Q: What is the starting design, and how does it sit on its target?

A: It is an 86-residue minibinder against the molybdopterin synthase sulfur carrier subunit from leotiomyceta. All structures and binding changes here are computed predictions, not laboratory measurements.

Target sequence: MNKNSMYYLNHIASALMVVMISAKVPAGHFKILYFASAASYTSKDYDVLPAPLPIAELFRTLEERYAGMESKVLGSCLVTVNLVYVDMPENADESEFVIKDGDEVAIIPPVSSG

Starting binder: DKLSEDAVELVKTLEDIPLLERIFEKLQEEYLEKIEASKNNPPSEPEPPKIEKLEKNLKRVKGVLKEHSEKFRKELEKVLKAVDDQ

Backbone model:
């Protein structure tokens, strides 16, 4: 392995450490990942939000932070919590699911042709 | 420095791909289970909403995976170029 290869590996290893440290989620919070048009609409790859949060309140919470998001992005997106998809309820009384401290949520809307 | 910033973006992109792959695998497993269950216990009524939703979600995740794979390649090219400029 030449000097340039070692230089590359050291920079990749340092980046892994930076991402791991920067990705820490404070206690009492969960992480939400934005994909496709959700990432474009928020201009972010993720947010950190207070837990617990009932799944039925997720879209309203996002709408409060990002005006118009519910109608423009969230209408037919896939939602997952810790890699398991969750059916979004039409009303709060239909859902028993609560996003907990330390959970990881993903918002995956349809991919546009553009 | 510039190289370190590019390496961080590369790692962030890399983090997303395994997560999306695992989501895809779980959706695909559920889809195949529902298809097999439909064959063994043919419904007296159509079951299209749940199966159709799973198909849409699989296509959705596959599309996002493609987007992130292309982003990963572009970020990798940036890192390699930055290293060559050292």
């Amino acid at each position: 392995m030449n000097k340039n290869s070692m230089y590359y590996l050291n920079h990749i290893a340092s980046a892994l450490m930076v991402v791991m440290i920067s990705a820490k989620v404070p206690a009492g919070h969960f992480k939400i990942l934005y994909f496709a048009s959700a990432a474009s609409y928020t201009s972010k790859d993720y947010d950190v939000l207070p837990a617990p949060l009932p799944i039925a309140e997720l879209f309203r919470t996002l709408e409060e932070r990002y005006a118009g998001m519910e109608s423009k992005v969230l209408g037919s997106c896939l939602v997952t919590v810790n890699l398991v998809y969750v059916d979004m309820p039409e009303n709060a009384d239909e859902s028993e699911f609560v996003i907990k401290d330390g959970d990881e949520v993903a918002i995956i809307p349809p991919v546009s042709s553009g | 420095d510039k190289l370190s910033e590019d390496a961080v973006e590369l790692v962030k992109t890399l983090e997303d791909i395994p997560l999306l792959e695992r989501i895809f695998e779980k959706l695909q497993e559920e889809y195949l289970e529902k298809i097999e269950a439909s064959k063994n216990n043919p419904p007296s009524e159509p079951e299209p909403p749940k199966i159709e939703k799973l198909e849409k979600n699989l296509k959705r995740v596959k599309g996002v995976l493609k987007e992130h794979s292309e982003k990963f390649r572009k970020e990798l090219e940036k890192v390699l170029k930055a290293v060559d400029d050292q």

The binder lays two helices across a largely hydrophobic surface. From the first, Leu19, Leu20, Ile23 and Leu27 cover target Leu33, Phe35, Thr80, Leu83 and Tyr85. The second reaches target Leu78, Asp87 and the stretch from Ile108 to Val111.

Q: The first variant changes binder Ser4 to Thr and Leu19 to Arg. Ser4 has no lasting contact, while Leu19 lies against target Leu33, Phe35 and Leu83. What happens?

A: It ranks higher and becomes the running best. Thr4 hydrogen-bonds to target His11. Arg19 keeps Leu33 and Leu83 and forms a salt bridge with target Glu104, despite the nearby positive Lys31. Arginine plausibly suits this spot by combining a greasy stem with a charged tip, though either replacement could contribute.

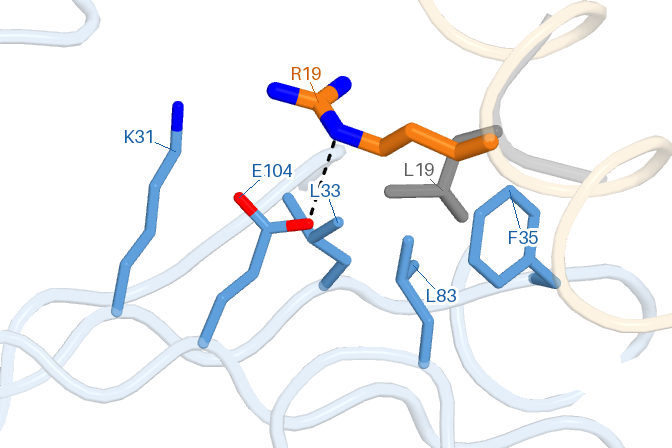
Leu19 to Arg near target Lys31, Leu33 and Glu104, with the old side chain gray, the new one orange and target residues blue. The close-ups each come from a single predicted structure, whose polar contacts are dashed; a bond that most other predictions lack is treated as absent in the text.

Q: What about Ile23 to Gln with Lys53 to Leu? Ile23 rests on target Thr80 and Leu83, and Lys53 grazes Asp87.

A: The modelled interaction gets far weaker, and no reliable binding arrangement emerges. Burying a polar amide in a hydrophobic patch may be costly, but losing the positive charge beside Asp87 could also matter.

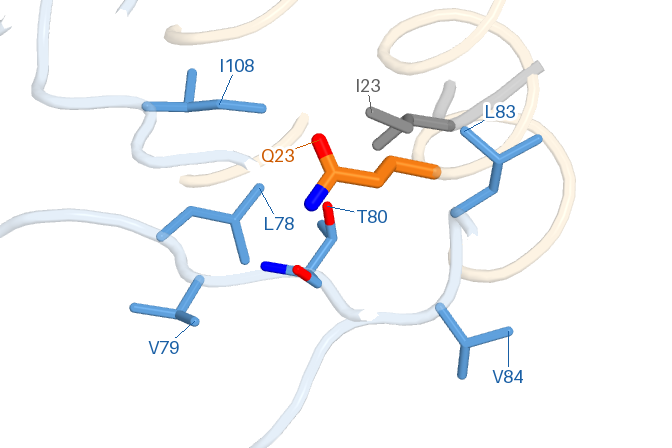
Ile23 to Gln, overlaid on the earlier pose near target Thr80 and Leu83.

Q: And Glu15 to Trp, Glu30 to Thr and Val64 to Phe? Glu15 brushes target Val19, Glu30 hydrogen-bonds to Tyr85, and Val64 nestles against Phe35, Ile108 and Val111.

A: The calculation disfavors this variant. Trp15 reaches target Phe35, Thr30 loses Tyr85, and Phe64 lies against Leu78, Pro109 and Pro110 instead. Binder Val8 and Arg19 also lose contacts, suggesting that the added bulk shifts the fit.

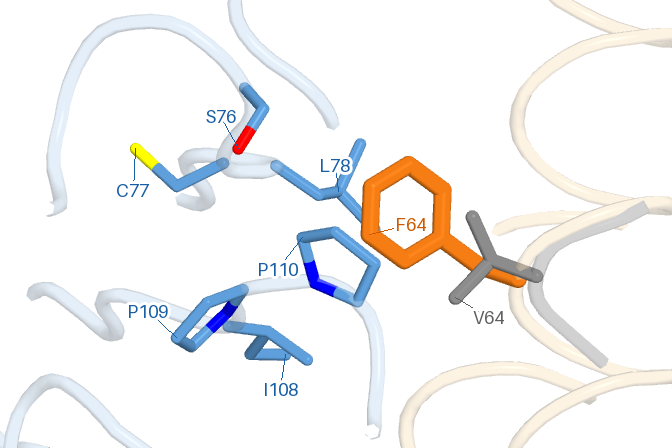
Val64 to Phe near target Leu78, Pro109 and Pro110, with the old binder overlaid on the new pose.

Q: What does Glu30 to Asp do alone, given that hydrogen bond to target Tyr85?

A: The ranking hardly moves, so Glu30 stays. Asp30 keeps the hydrogen bond and still leans on the tyrosine, so the shorter acid apparently reaches well enough.

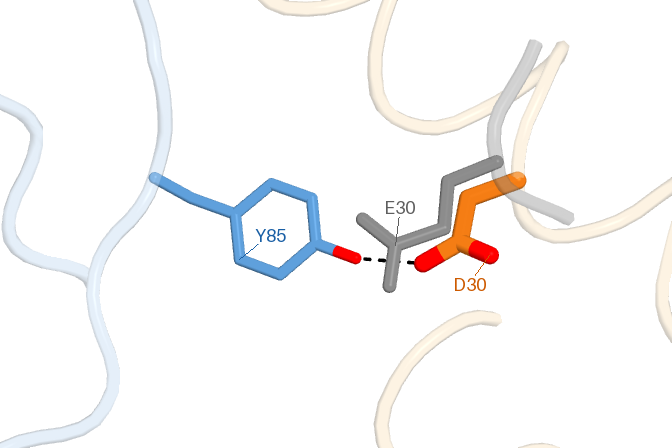
Glu30 to Asp beside target Tyr85.

Q: Take Arg60 to His with Glu67 to Val. Arg60 hydrogen-bonds to the backbone of target Ser76 and lies along Leu78, Ile108, Pro109 and Pro110. Glu67 skims Ala36.

A: Predicted binding is about the same, and neither is kept. His60 covers similar ground, hydrogen-bonding to the backbone of target Ile108 and Pro109, while Val67 meets Val111. Binder Glu30 lets go of Tyr85, so gains and losses may cancel, or that bond may matter little.

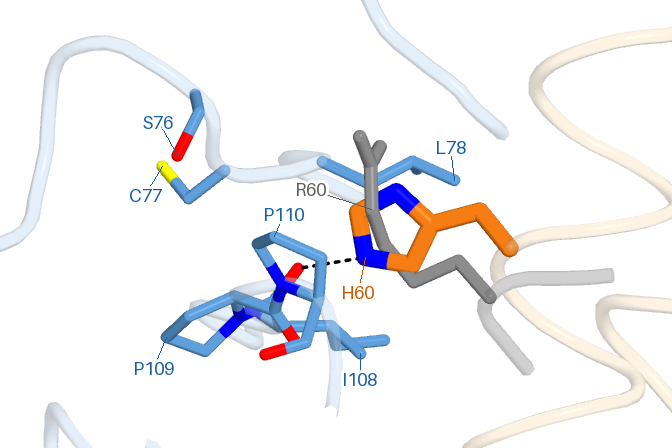
Arg60 to His among target Ser76, Leu78, Ile108 and Pro109.

Q: How about Arg60 to Thr by itself, at that same site beside target Ser76 and Pro110?

A: This replacement is predicted to strengthen binding and joins the running best. Thr60 touches only target Ile108 and Pro110, while binder Lys12 gains a salt bridge to target Asp45. The local contacts do not explain the gain, but a compact side chain may let the binder settle better overall.

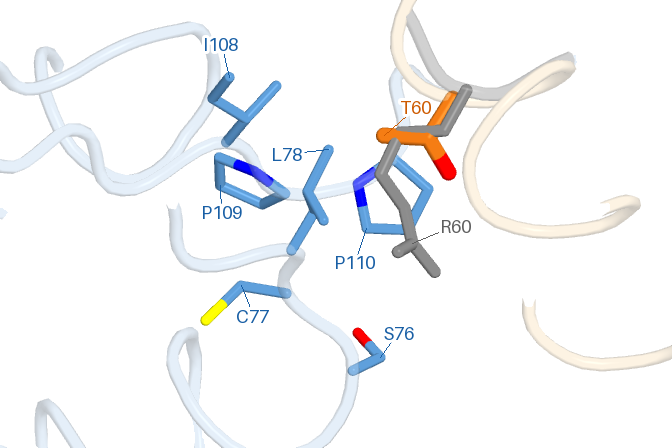
Arg60 to Thr near target Ile108 and Pro110.

Q: Consider Leu3 to Ile, Glu15 to Asp and Lys26 to Met. Leu3 sits against target Tyr7 and His11, Glu15 brushes Val19, and Lys26 rests on Leu83 and Val84.

A: Together they are expected to reduce affinity. Ile3 keeps the same partners, Asp15 falls out of reach, and Met26 retains only Val84. These small losses reveal no single cause, though isoleucine and aspartate are also generally poorer helix formers than the residues they replace.

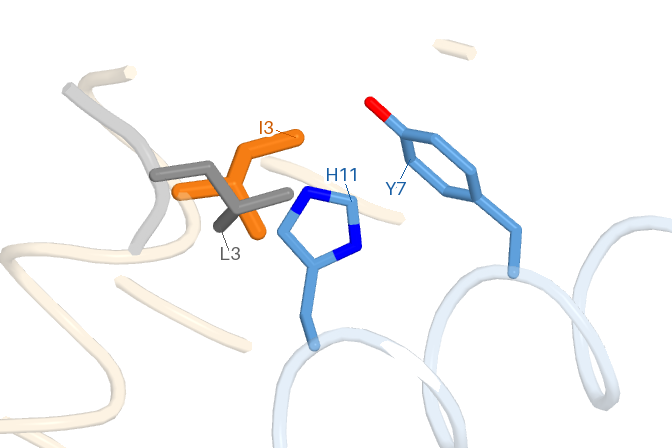
Leu3 to Ile beside target Tyr7 and His11.

Q: What comes of Leu3 to Ser, Val11 to Asp and Arg19 to Glu? Leu3 meets target Tyr7 and His11, Val11 meets Leu16 and Val19, and Arg19 pairs with Glu104.

A: The variant ranks far lower, with no dependable placement on the target. Two hydrophobic side chains turn polar, and Glu19 would face the like charge of target Glu104. Any of these could be responsible.

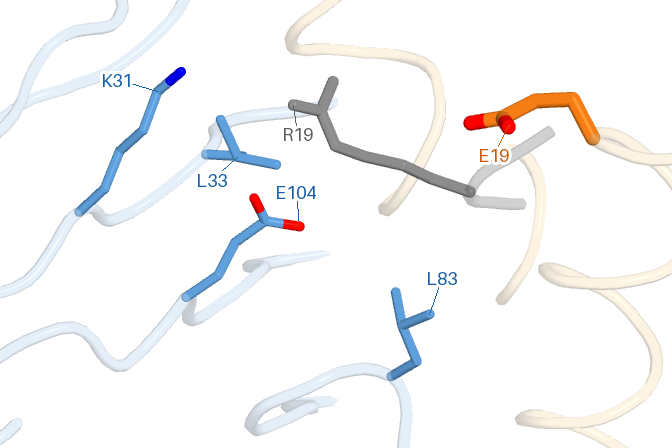
Arg19 to Glu, overlaid on the earlier pose near target Lys31 and Glu104.

Q: And Asp1 to Asn, Arg22 to Gln and Glu67 to Gln? Asp1 grazes target His11, Arg22 lies on Leu83, and Glu67 now touches Val111.

A: The calculation shows no real preference, so the running best stands. Asn1 has no regular partner, Gln22 keeps target Leu83, and Gln67 lightly brushes Ala36 and Val111. These charges seem dispensable, at least when removed together.

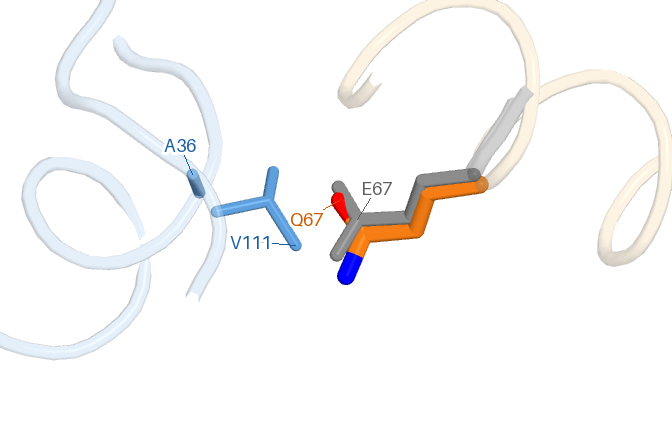
Glu67 to Gln near target Ala36 and Val111.

Q: Suppose Thr4 goes to Asn, Glu30 to Val and Val64 to Glu. Thr4 now only skims target His11, Glu30 bonds to Tyr85, and Val64 sits among Phe35, Ile108 and Val111.

A: Predicted affinity drops sharply, and the complex is too uncertain to read contacts from. A carboxylate in the hydrophobic site at position 64 is the likeliest problem, although the other replacements may add to it.

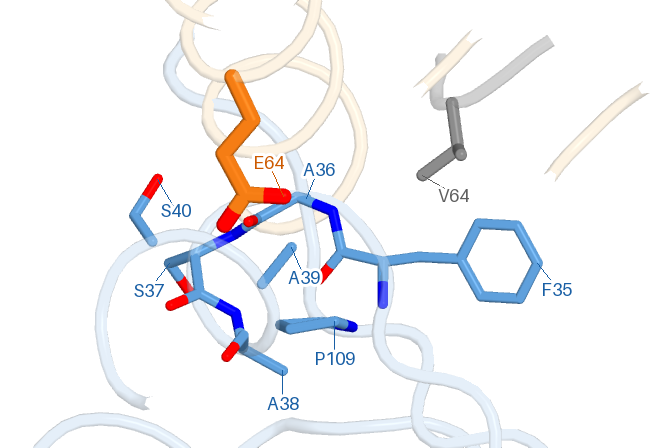
Val64 to Glu, overlaid on the earlier pose near target Phe35, Ala36 and Pro109.

Q: What about Asp85 to Ala and Gln86 to Asn, at the binder's end, where neither holds a lasting contact?

A: The modelled interaction is essentially unchanged, and neither is adopted. The new residues also stay clear of the target, which probably explains the indifference.

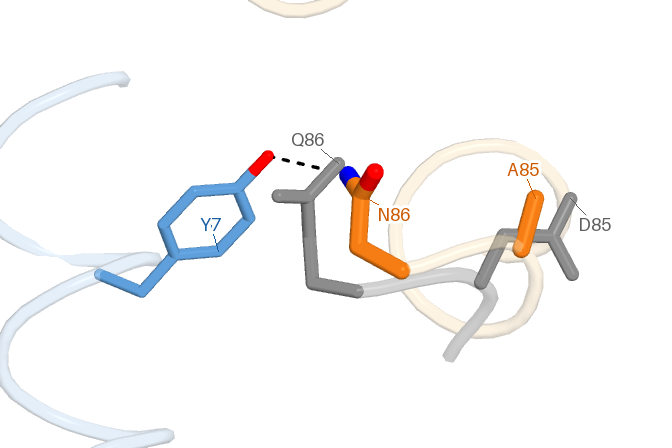
Asp85 to Ala and Gln86 to Asn, shown with target Tyr7.

Q: How do Asp16 to Ser, Ile23 to Val and Glu67 to Ala fare? Asp16 touches target Phe35, Ile23 touches Thr80 and Leu83, and Glu67 touches Val111.

A: They are predicted to weaken binding. Ser16 and Val23 keep their partners, while Ala67 only just reaches Val111. Every side chain shrinks, so looser packing is a reasonable guess.

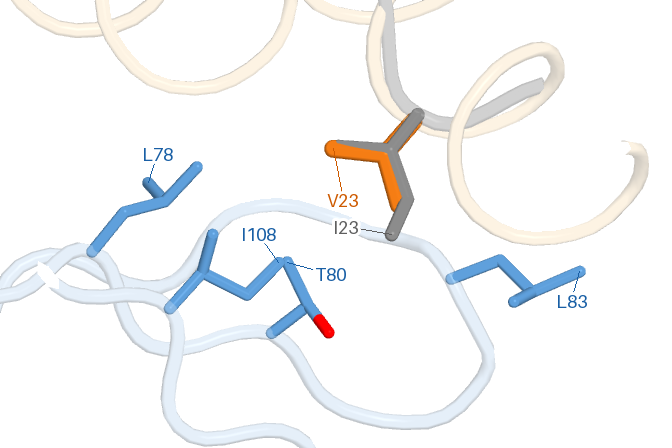
Ile23 to Val near target Thr80 and Leu83.

Q: Now take Leu20 to Asn, Glu30 to Leu and His68 to Leu. Leu20 and His68 both contact target Phe35, and Glu30 bonds to Tyr85.

A: This combination is strongly disfavored by the calculation, which finds no convincing way to seat it. Both neighbors of Phe35 change at once, and polar Asn20 probably covers the ring poorly. Leu30 also cannot bond to Tyr85 through its side chain, so the cause remains open.

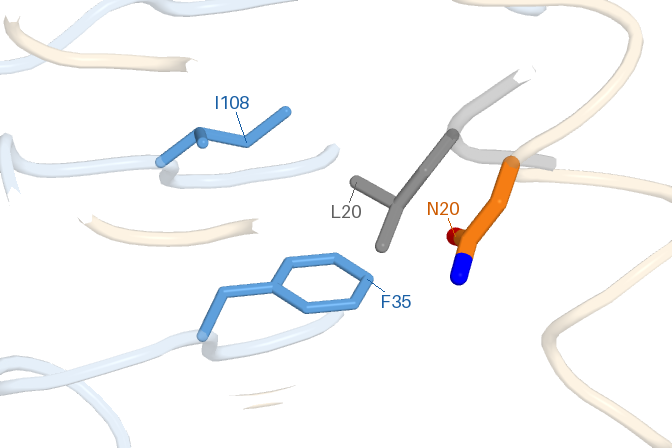
Leu20 to Asn, overlaid on the earlier pose near target Phe35 and Ile108.

Q: And Leu3 to Tyr with Arg19 to Val? Leu3 contacts target Tyr7 and His11, while Arg19 spans Leu33, Leu83 and Glu104.

A: The variant ranks lower. Tyr3 keeps only His11 and Val19 only Leu33, although binder Leu80 picks up target Tyr8. Valine has neither arginine's reach nor its charge, which may account for part of the decline.

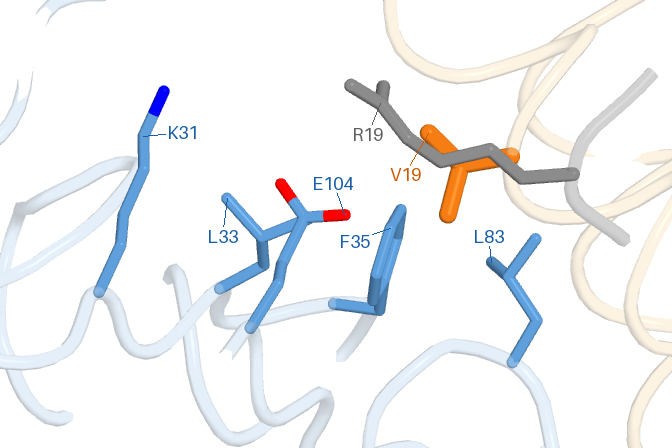
Arg19 to Val among target Leu33, Leu83 and Glu104.

Q: What happens with Arg19 to Glu and Lys50 to Gln? The old residues form salt bridges with target Glu104 and Asp87, respectively.

A: Expected affinity falls steeply, and no trustworthy pose remains. Both salt bridges are ruled out. Both variants carrying Glu19 fare this way, which points to repulsion from Glu104, though neither isolates it.

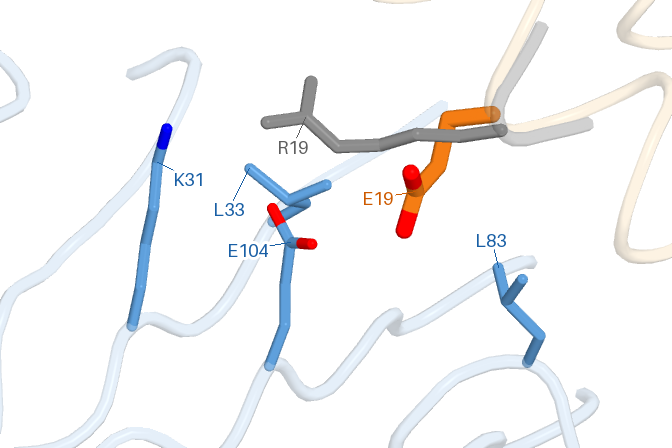
Arg19 to Glu beside target Lys31 and Glu104.

Q: Consider Lys26 to Asn, Asn41 to Lys and Lys50 to Arg. Lys26 rests on target Leu83 and Val84, loop residue Asn41 has no regular partner, and Lys50 pairs with Asp87.

A: The modelled interaction gets stronger, and all three enter the running best. Asn26 hydrogen-bonds to the backbone of target Leu83, while Lys41 stays off the interface. Arg50 keeps the salt bridge, lies against target Tyr85 and hydrogen-bonds to its backbone. The new bonds along this target loop are a likely reason, but the credit cannot be divided.

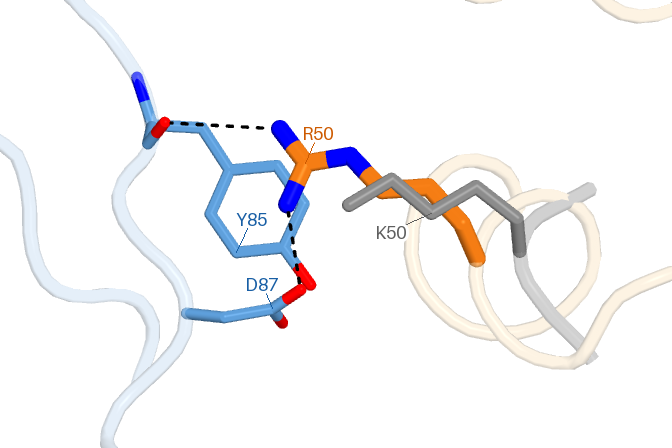
Lys50 to Arg beside target Tyr85 and Asp87.

Q: Which design is best overall?

A: That last variant, which ranks far higher than the start and has a confidently predicted interface. It carries Ser4 to Thr, Leu19 to Arg, Lys26 to Asn, Asn41 to Lys, Lys50 to Arg and Arg60 to Thr.

Final binder: DKLTEDAVELVKTLEDIPRLERIFENLQEEYLEKIEASKNKPPSEPEPPRIEKLEKNLKTVKGVLKEHSEKFRKELEKVLKAVDDQ

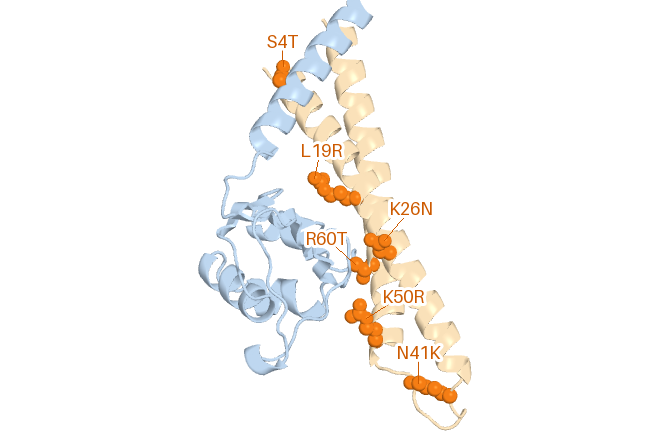
The whole final complex, with the target pale blue, the binder pale orange and side chains that differ from the start as orange spheres.

Q: So what does this target want from a binder?

A: The predictions favor a hydrophobic center with well-placed polar residues around it. Binder Leu20, Ile23 and Val64 cover target Phe35, Thr80, Leu83 and Ile108, with His68 also against Phe35. Leu27 and Leu54 meet target Tyr85, while Leu3, Val8 and Val11 lie along the target's N-terminal helix.

Around these, the calculation favors long, positive side chains at binder positions 19 and 50, facing target Glu104 and Asp87. The best design also has a backbone-bonding asparagine at 26 and a compact threonine at 60, the only gain traced to a single replacement. Binder positions 1, 22, 85 and 86 appear tolerant, and 30 accepts either acid.

The predictions argue against an acid at 19, polar or charged replacements at 3, 11, 20, 23 and 64, and extra bulk at 64. Those warnings all come from combined replacements, so each is an inference.